Client: My target is an iclR-type helix-turn-helix protein from Alphaproteobacteria, possibly just one domain of it.

Target: MPIAVDEDQASAKSRIAAIRLALWTLRCMNNWRQNVGDYDSAMILIAVIAITAEKLTRQDVESELQTLDAAFPPERLTRCNISSIAAGTGLNRETTRRKVNALAAAGYLVRTADGGVEFAPGLLQAPSTLELVRTQLDGMARGANELIRDGILRLR

Starting minibinder: SEREERIEALKKERDELMEELRKLVEELAPKLKDDEERDNLLELYEAFKERAEELSKSKDTGKHEQHVSALKKQIKNIPIFEEKVEEEEEENQ

What is the site like?

Consultant: A target helix presents R93, R97 and N101, then the small side chains of A104, A105 and A106. After G107 comes a strand with V110, R111 and T112, and loops supply A113, D114 and P121. The binder faces this mainly with helices 2 and 3. All structures and binding effects here are predictions from modelled interfaces, not measurements.

Client: The first step makes binder replacements L44N in helix 2, A70M in helix 3 and F81N in a loop. What happens?

Consultant: Predicted affinity is far lower, with no reliable pose. Originally L44 rests against target N101 and R111, F81 covers R111 through A113, and A70 grazes A104 through G107. Methionine may crowd that stretch, but the causes can't be separated.

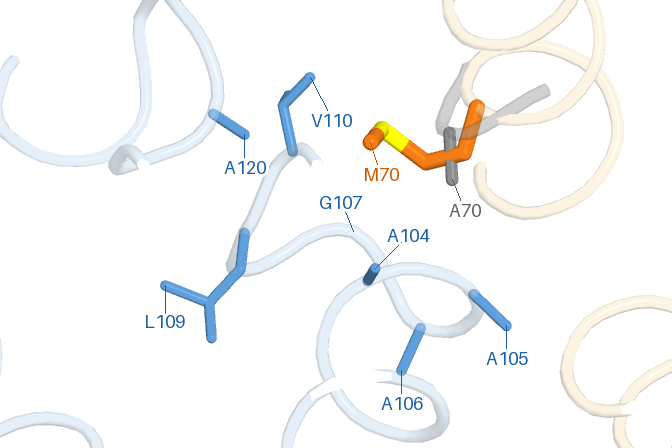
A70M beside target A104 through V110, with the old side chain gray, the new one orange and target residues blue. In every panel, a dashed line is a polar contact in that particular model; a bond that most other predictions lack is treated as absent in the text.

Client: What about L44P, K73R in helix 3, and F81L?

Consultant: Together they are predicted to be harmless. Proline keeps target N101 but loses R111, arginine still touches P121 without lysine's backbone hydrogen bond, and leucine only brushes A113. Binder Q74 also loses its hydrogen bond, while R51 gains target A106. The contacts don't explain this tolerance, and the starting design stays the incumbent, our best so far.

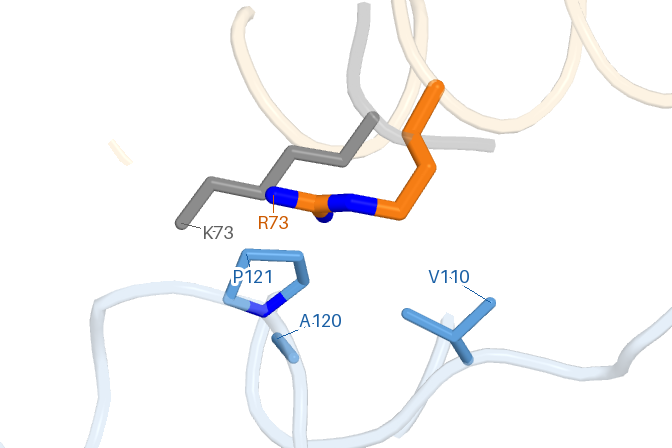
K73R near target V110, A120 and P121.

Client: And N40Y and E43W in helix 2, with H67L in helix 3?

Consultant: That variant is much less likely to bind, by the model, and has no dependable placement. Binder N40 lay against target R97, E43 formed a salt bridge with it, and H67 hydrogen-bonded to the A105 backbone. The aromatic rings may be too bulky there, and leucine's side chain cannot hydrogen-bond.

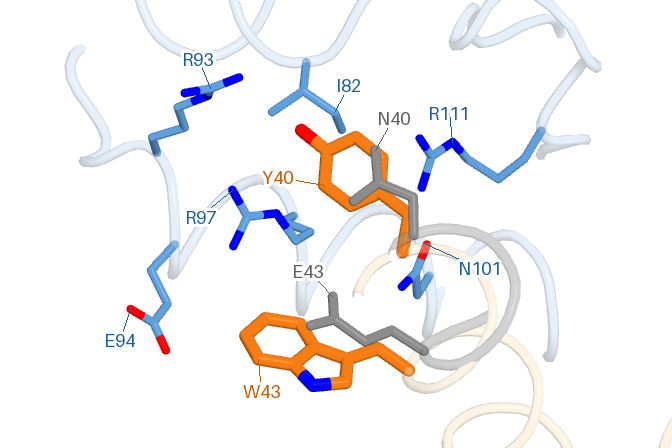
N40Y and E43W near target R93, E94, R97 and N101.

Client: How do E37M in helix 2 and N77V in helix 3 fare?

Consultant: This is expected to be a stronger binder and becomes the incumbent. Glutamate only skimmed target A113, whereas methionine lies against D114. Valine keeps asparagine's V110 contact and adds T112, though binder L44 slips off N101. Shedding an acid near D114 could help, as could a snugger fit on the strand.

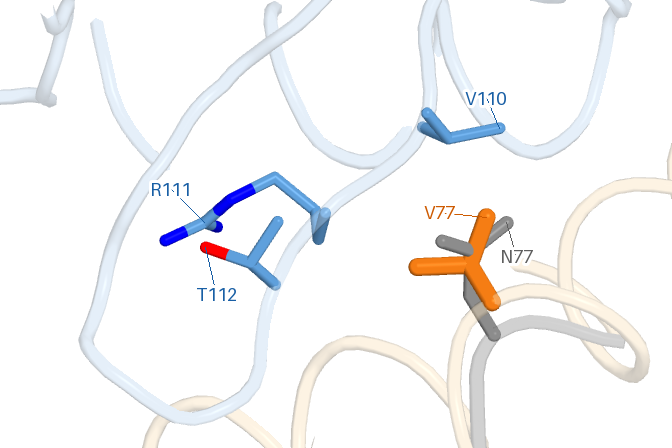
N77V beside target V110, R111 and T112.

Client: What does D35E in helix 2 do?

Consultant: Predicted affinity is essentially unchanged, so the incumbent stands. The charge is the same, and neither acid makes lasting contact with the target.

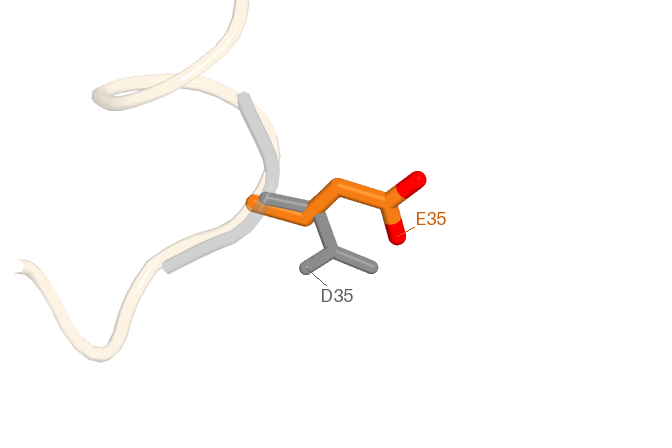
D35E, with no target residue close enough to draw.

Client: Suppose the step is R51W in helix 2 with K73V?

Consultant: The pair is predicted to be harmful and is dropped. Tryptophan extends arginine's contact with target A105 to A106. Valine touches V110 and P121 but loses the P121 hydrogen bond, and binder Q74 leaves V110. Added hydrophobic contact evidently doesn't guarantee a gain.

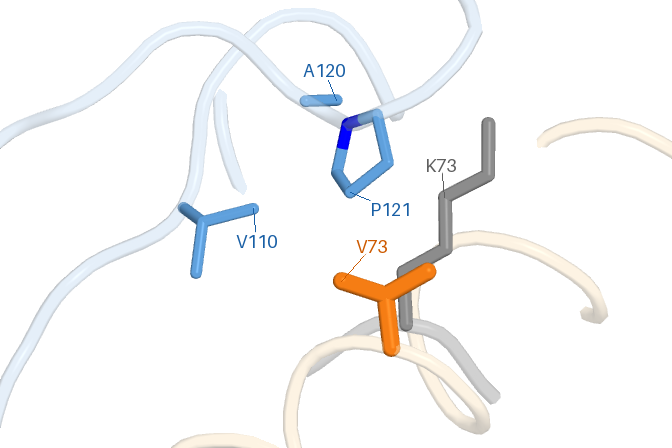
K73V near target V110, A120 and P121.

Client: What about A70D and Q74L, both in helix 3?

Consultant: Expect a far weaker binder, with no trustworthy pose. Aspartate may push a charge against the target backbone that A70 only grazed. Leucine cannot make glutamine's hydrogen bond to the backbone of target R111. Either could be responsible.

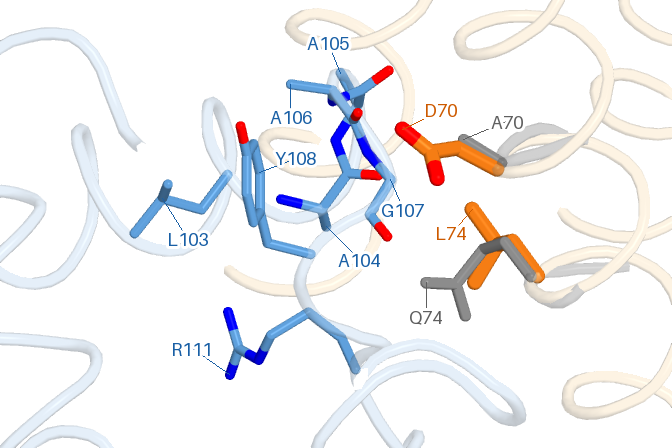
A70D and Q74L laid onto the earlier design's pose, near target L103 through Y108 and R111.

Client: And F81D alone, in the loop?

Consultant: Predicted affinity is higher, making this the incumbent. Phenylalanine lay against target A113, while aspartate has no persistent contact, and binder E43 now also packs against R97. The ring is apparently dispensable. Its removal may let the binder settle differently, though the contacts explain little.

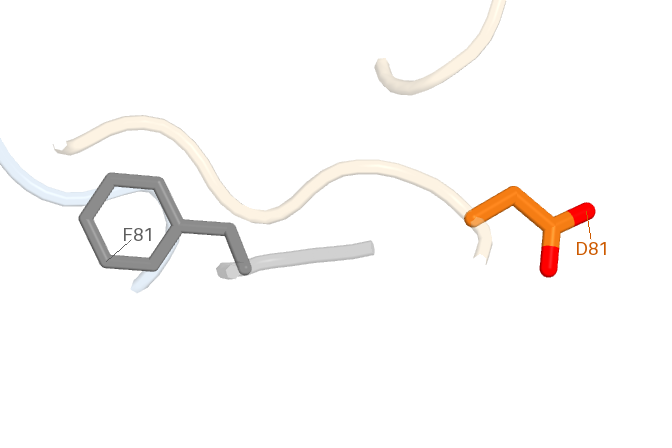
F81D, with the old binder laid onto the new pose and no target residue close enough to draw.

Client: How about Q74M with V77I?

Consultant: By the model, this is less likely to bind, so neither is kept. Glutamine touched target V110 and R111 and hydrogen-bonded to the R111 backbone, whereas methionine hardly reaches R111. Isoleucine keeps valine's V110 and T112 contacts, and binder M37 loses D114. The looser hold at 74 is a plausible cause, but isn't isolated.

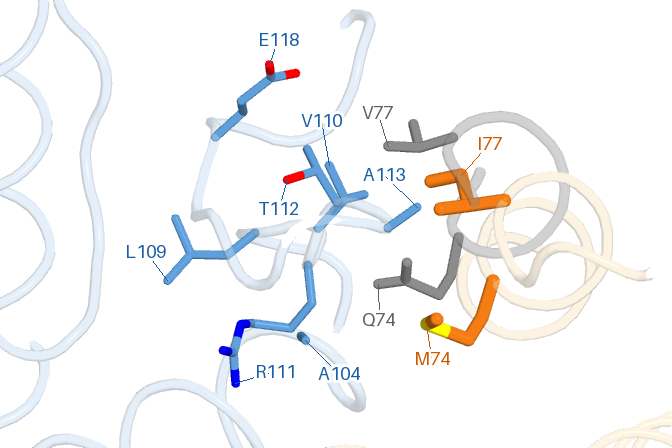
V77I and Q74M beside target L109 through A113.

Client: What if helix 2 takes N40T and E43Q?

Consultant: The result is expected to be a weaker binder, and the incumbent holds. N40's hydrogen bond and E43's salt bridge to target R97 both give way to glancing contacts, and binder V77 loses T112. I infer that this face benefits from some firm polar pairing.

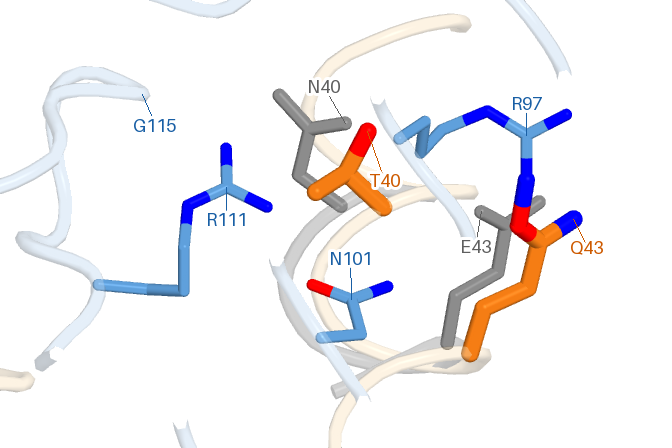
N40T and E43Q near target R97, N101 and R111.

Client: Next, D39E in helix 2, with K73N and V77T?

Consultant: This set is predicted to be helpful, and all of it enters the incumbent. Position 39 stays clear of the target. Asparagine keeps the P121 contact without the hydrogen bond, and threonine keeps T112 but releases V110. Threonine has valine's shape plus a hydroxyl, which may suit a partly exposed strand, but lost contacts don't explain the gain.

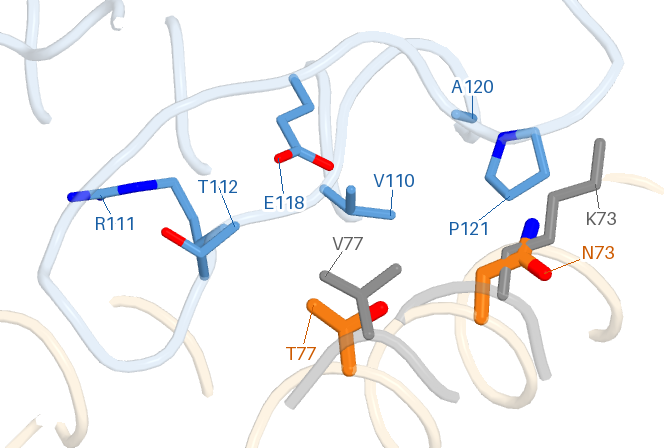
V77T and K73N near target V110, T112 and P121.

Client: And E20K in helix 1, with A70G and N73E?

Consultant: Predicted affinity hardly moves, so they aren't adopted. Position 20 is off the interface, and glutamate touches target P121 as asparagine did. Glycine skims just A104 and G107, while binder Q66 gains A106 through Y108. Less bulk at 70 seems tolerable.

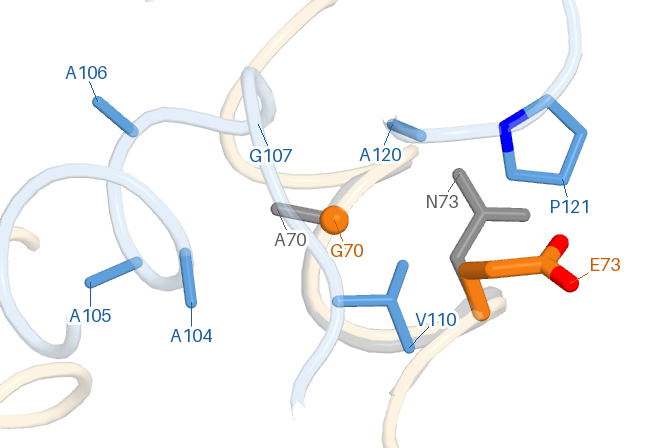
N73E and A70G near target A104 through G107 and P121.

Client: What comes of A70S with Q74R?

Consultant: They are predicted to be very harmful and are discarded. Serine adds a hydrogen bond to the target A105 backbone, and binder Q66 adds one to A106. But arginine scarcely touches R111 and loses glutamine's hydrogen bond, while binder F48 leaves A104 and T77 leaves T112. The new bonds may come with a poorer overall fit.

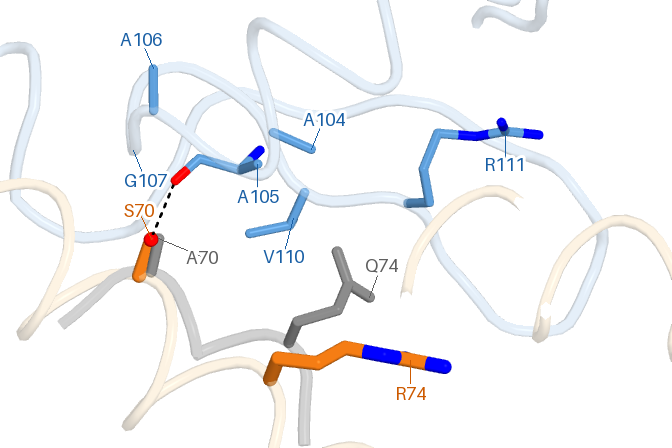
A70S and Q74R near target A104 through G107, V110 and R111.

Client: What about L28N in helix 1 with H67F?

Consultant: The design is about as likely to bind as the incumbent, by the model, and doesn't displace it. Position 28 has no regular target contact, and phenylalanine merely brushes A105, as histidine does by now. Binder T77 gains a hydrogen bond to the R111 backbone without evident benefit.

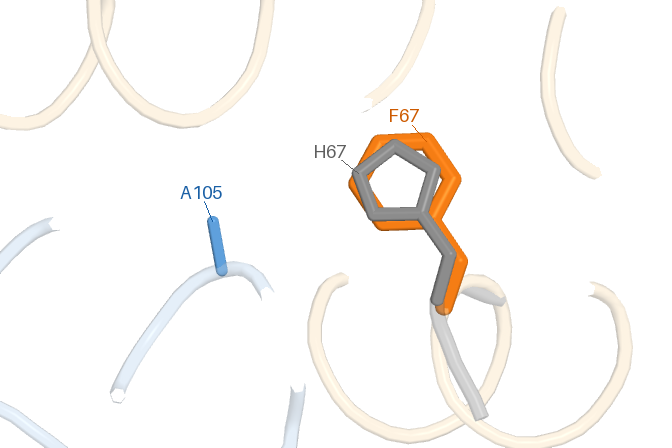
H67F beside target A105.

Client: And N40S and E43K, with E88A in helix 4?

Consultant: These are predicted to be harmless, though not kept. Position 40 remains in light contact, and alanine newly reaches target D114. Lysine gives up the R97 salt bridge and sits near that like charge, but pairs with target E94. Switching partners may offset the charge reversal.

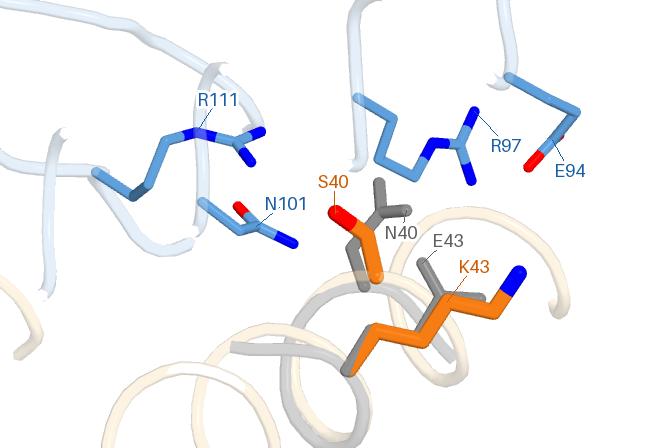
E43K and N40S near target E94, R97, N101 and R111.

Client: How do E43I, R51Y and A70V turn out?

Consultant: Predicted affinity falls sharply, and no convincing pose emerges. Isoleucine cannot form E43's salt bridge with target R97, tyrosine puts a ring where R51 met A105, and valine adds bulk near A104 through G107. Any of these could contribute, and none is retained.

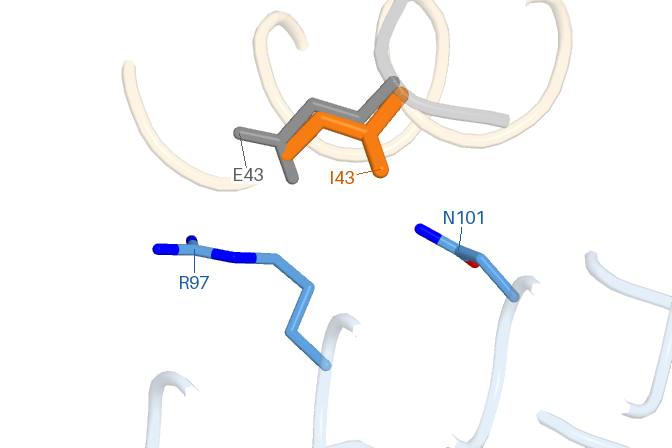
E43I near target R97 and N101.

Client: Which design is best overall?

Consultant: The incumbent, carrying E37M, D39E, K73N, N77T and F81D. Its predicted affinity is far higher than the starting design's, and its interface is modelled with confidence.

Final design: SEREERIEALKKERDELMEELRKLVEELAPKLKDDEMRENLLELYEAFKERAEELSKSKDTGKHEQHVSALKNQIKTIPIDEEKVEEEEEENQ

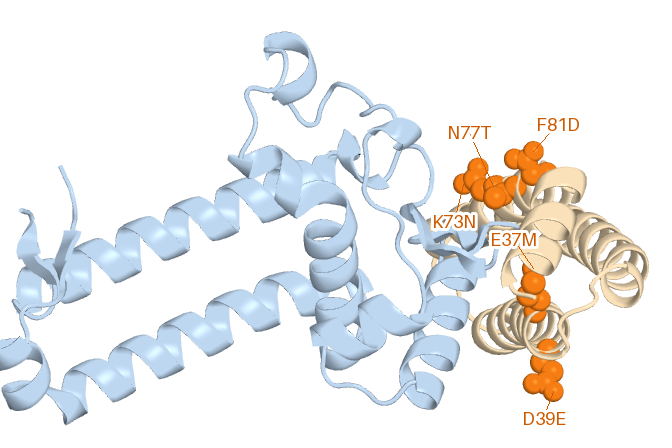
The final complex, target pale blue and binder pale orange, with side chains that differ from the start as orange spheres.

Client: So what does this target want from a binder?

Consultant: On binder helix 2, the predictions favor charged partners for the target helix: E36 for R93 and E43 for R97, though lysine at 43 can use E94 instead. Nonpolar L44, A47 and F48 cover target N101, R111, A104 and A105, with R51 also on A105 and M37 on D114.

On helix 3, they favor alanine or glycine at 70, glutamine at 74 for the target R111 backbone, and compact threonine or valine at 77 against T112. Position 73, beside P121, accepts varied polar side chains. In the loop, aspartate is favored over phenylalanine at 81.

They disfavor anything larger than alanine at 70, uncharged residues at 43, aromatic rings at 51 and replacing Q74. Each of those came with other replacements, so they are patterns in the predictions rather than isolated effects.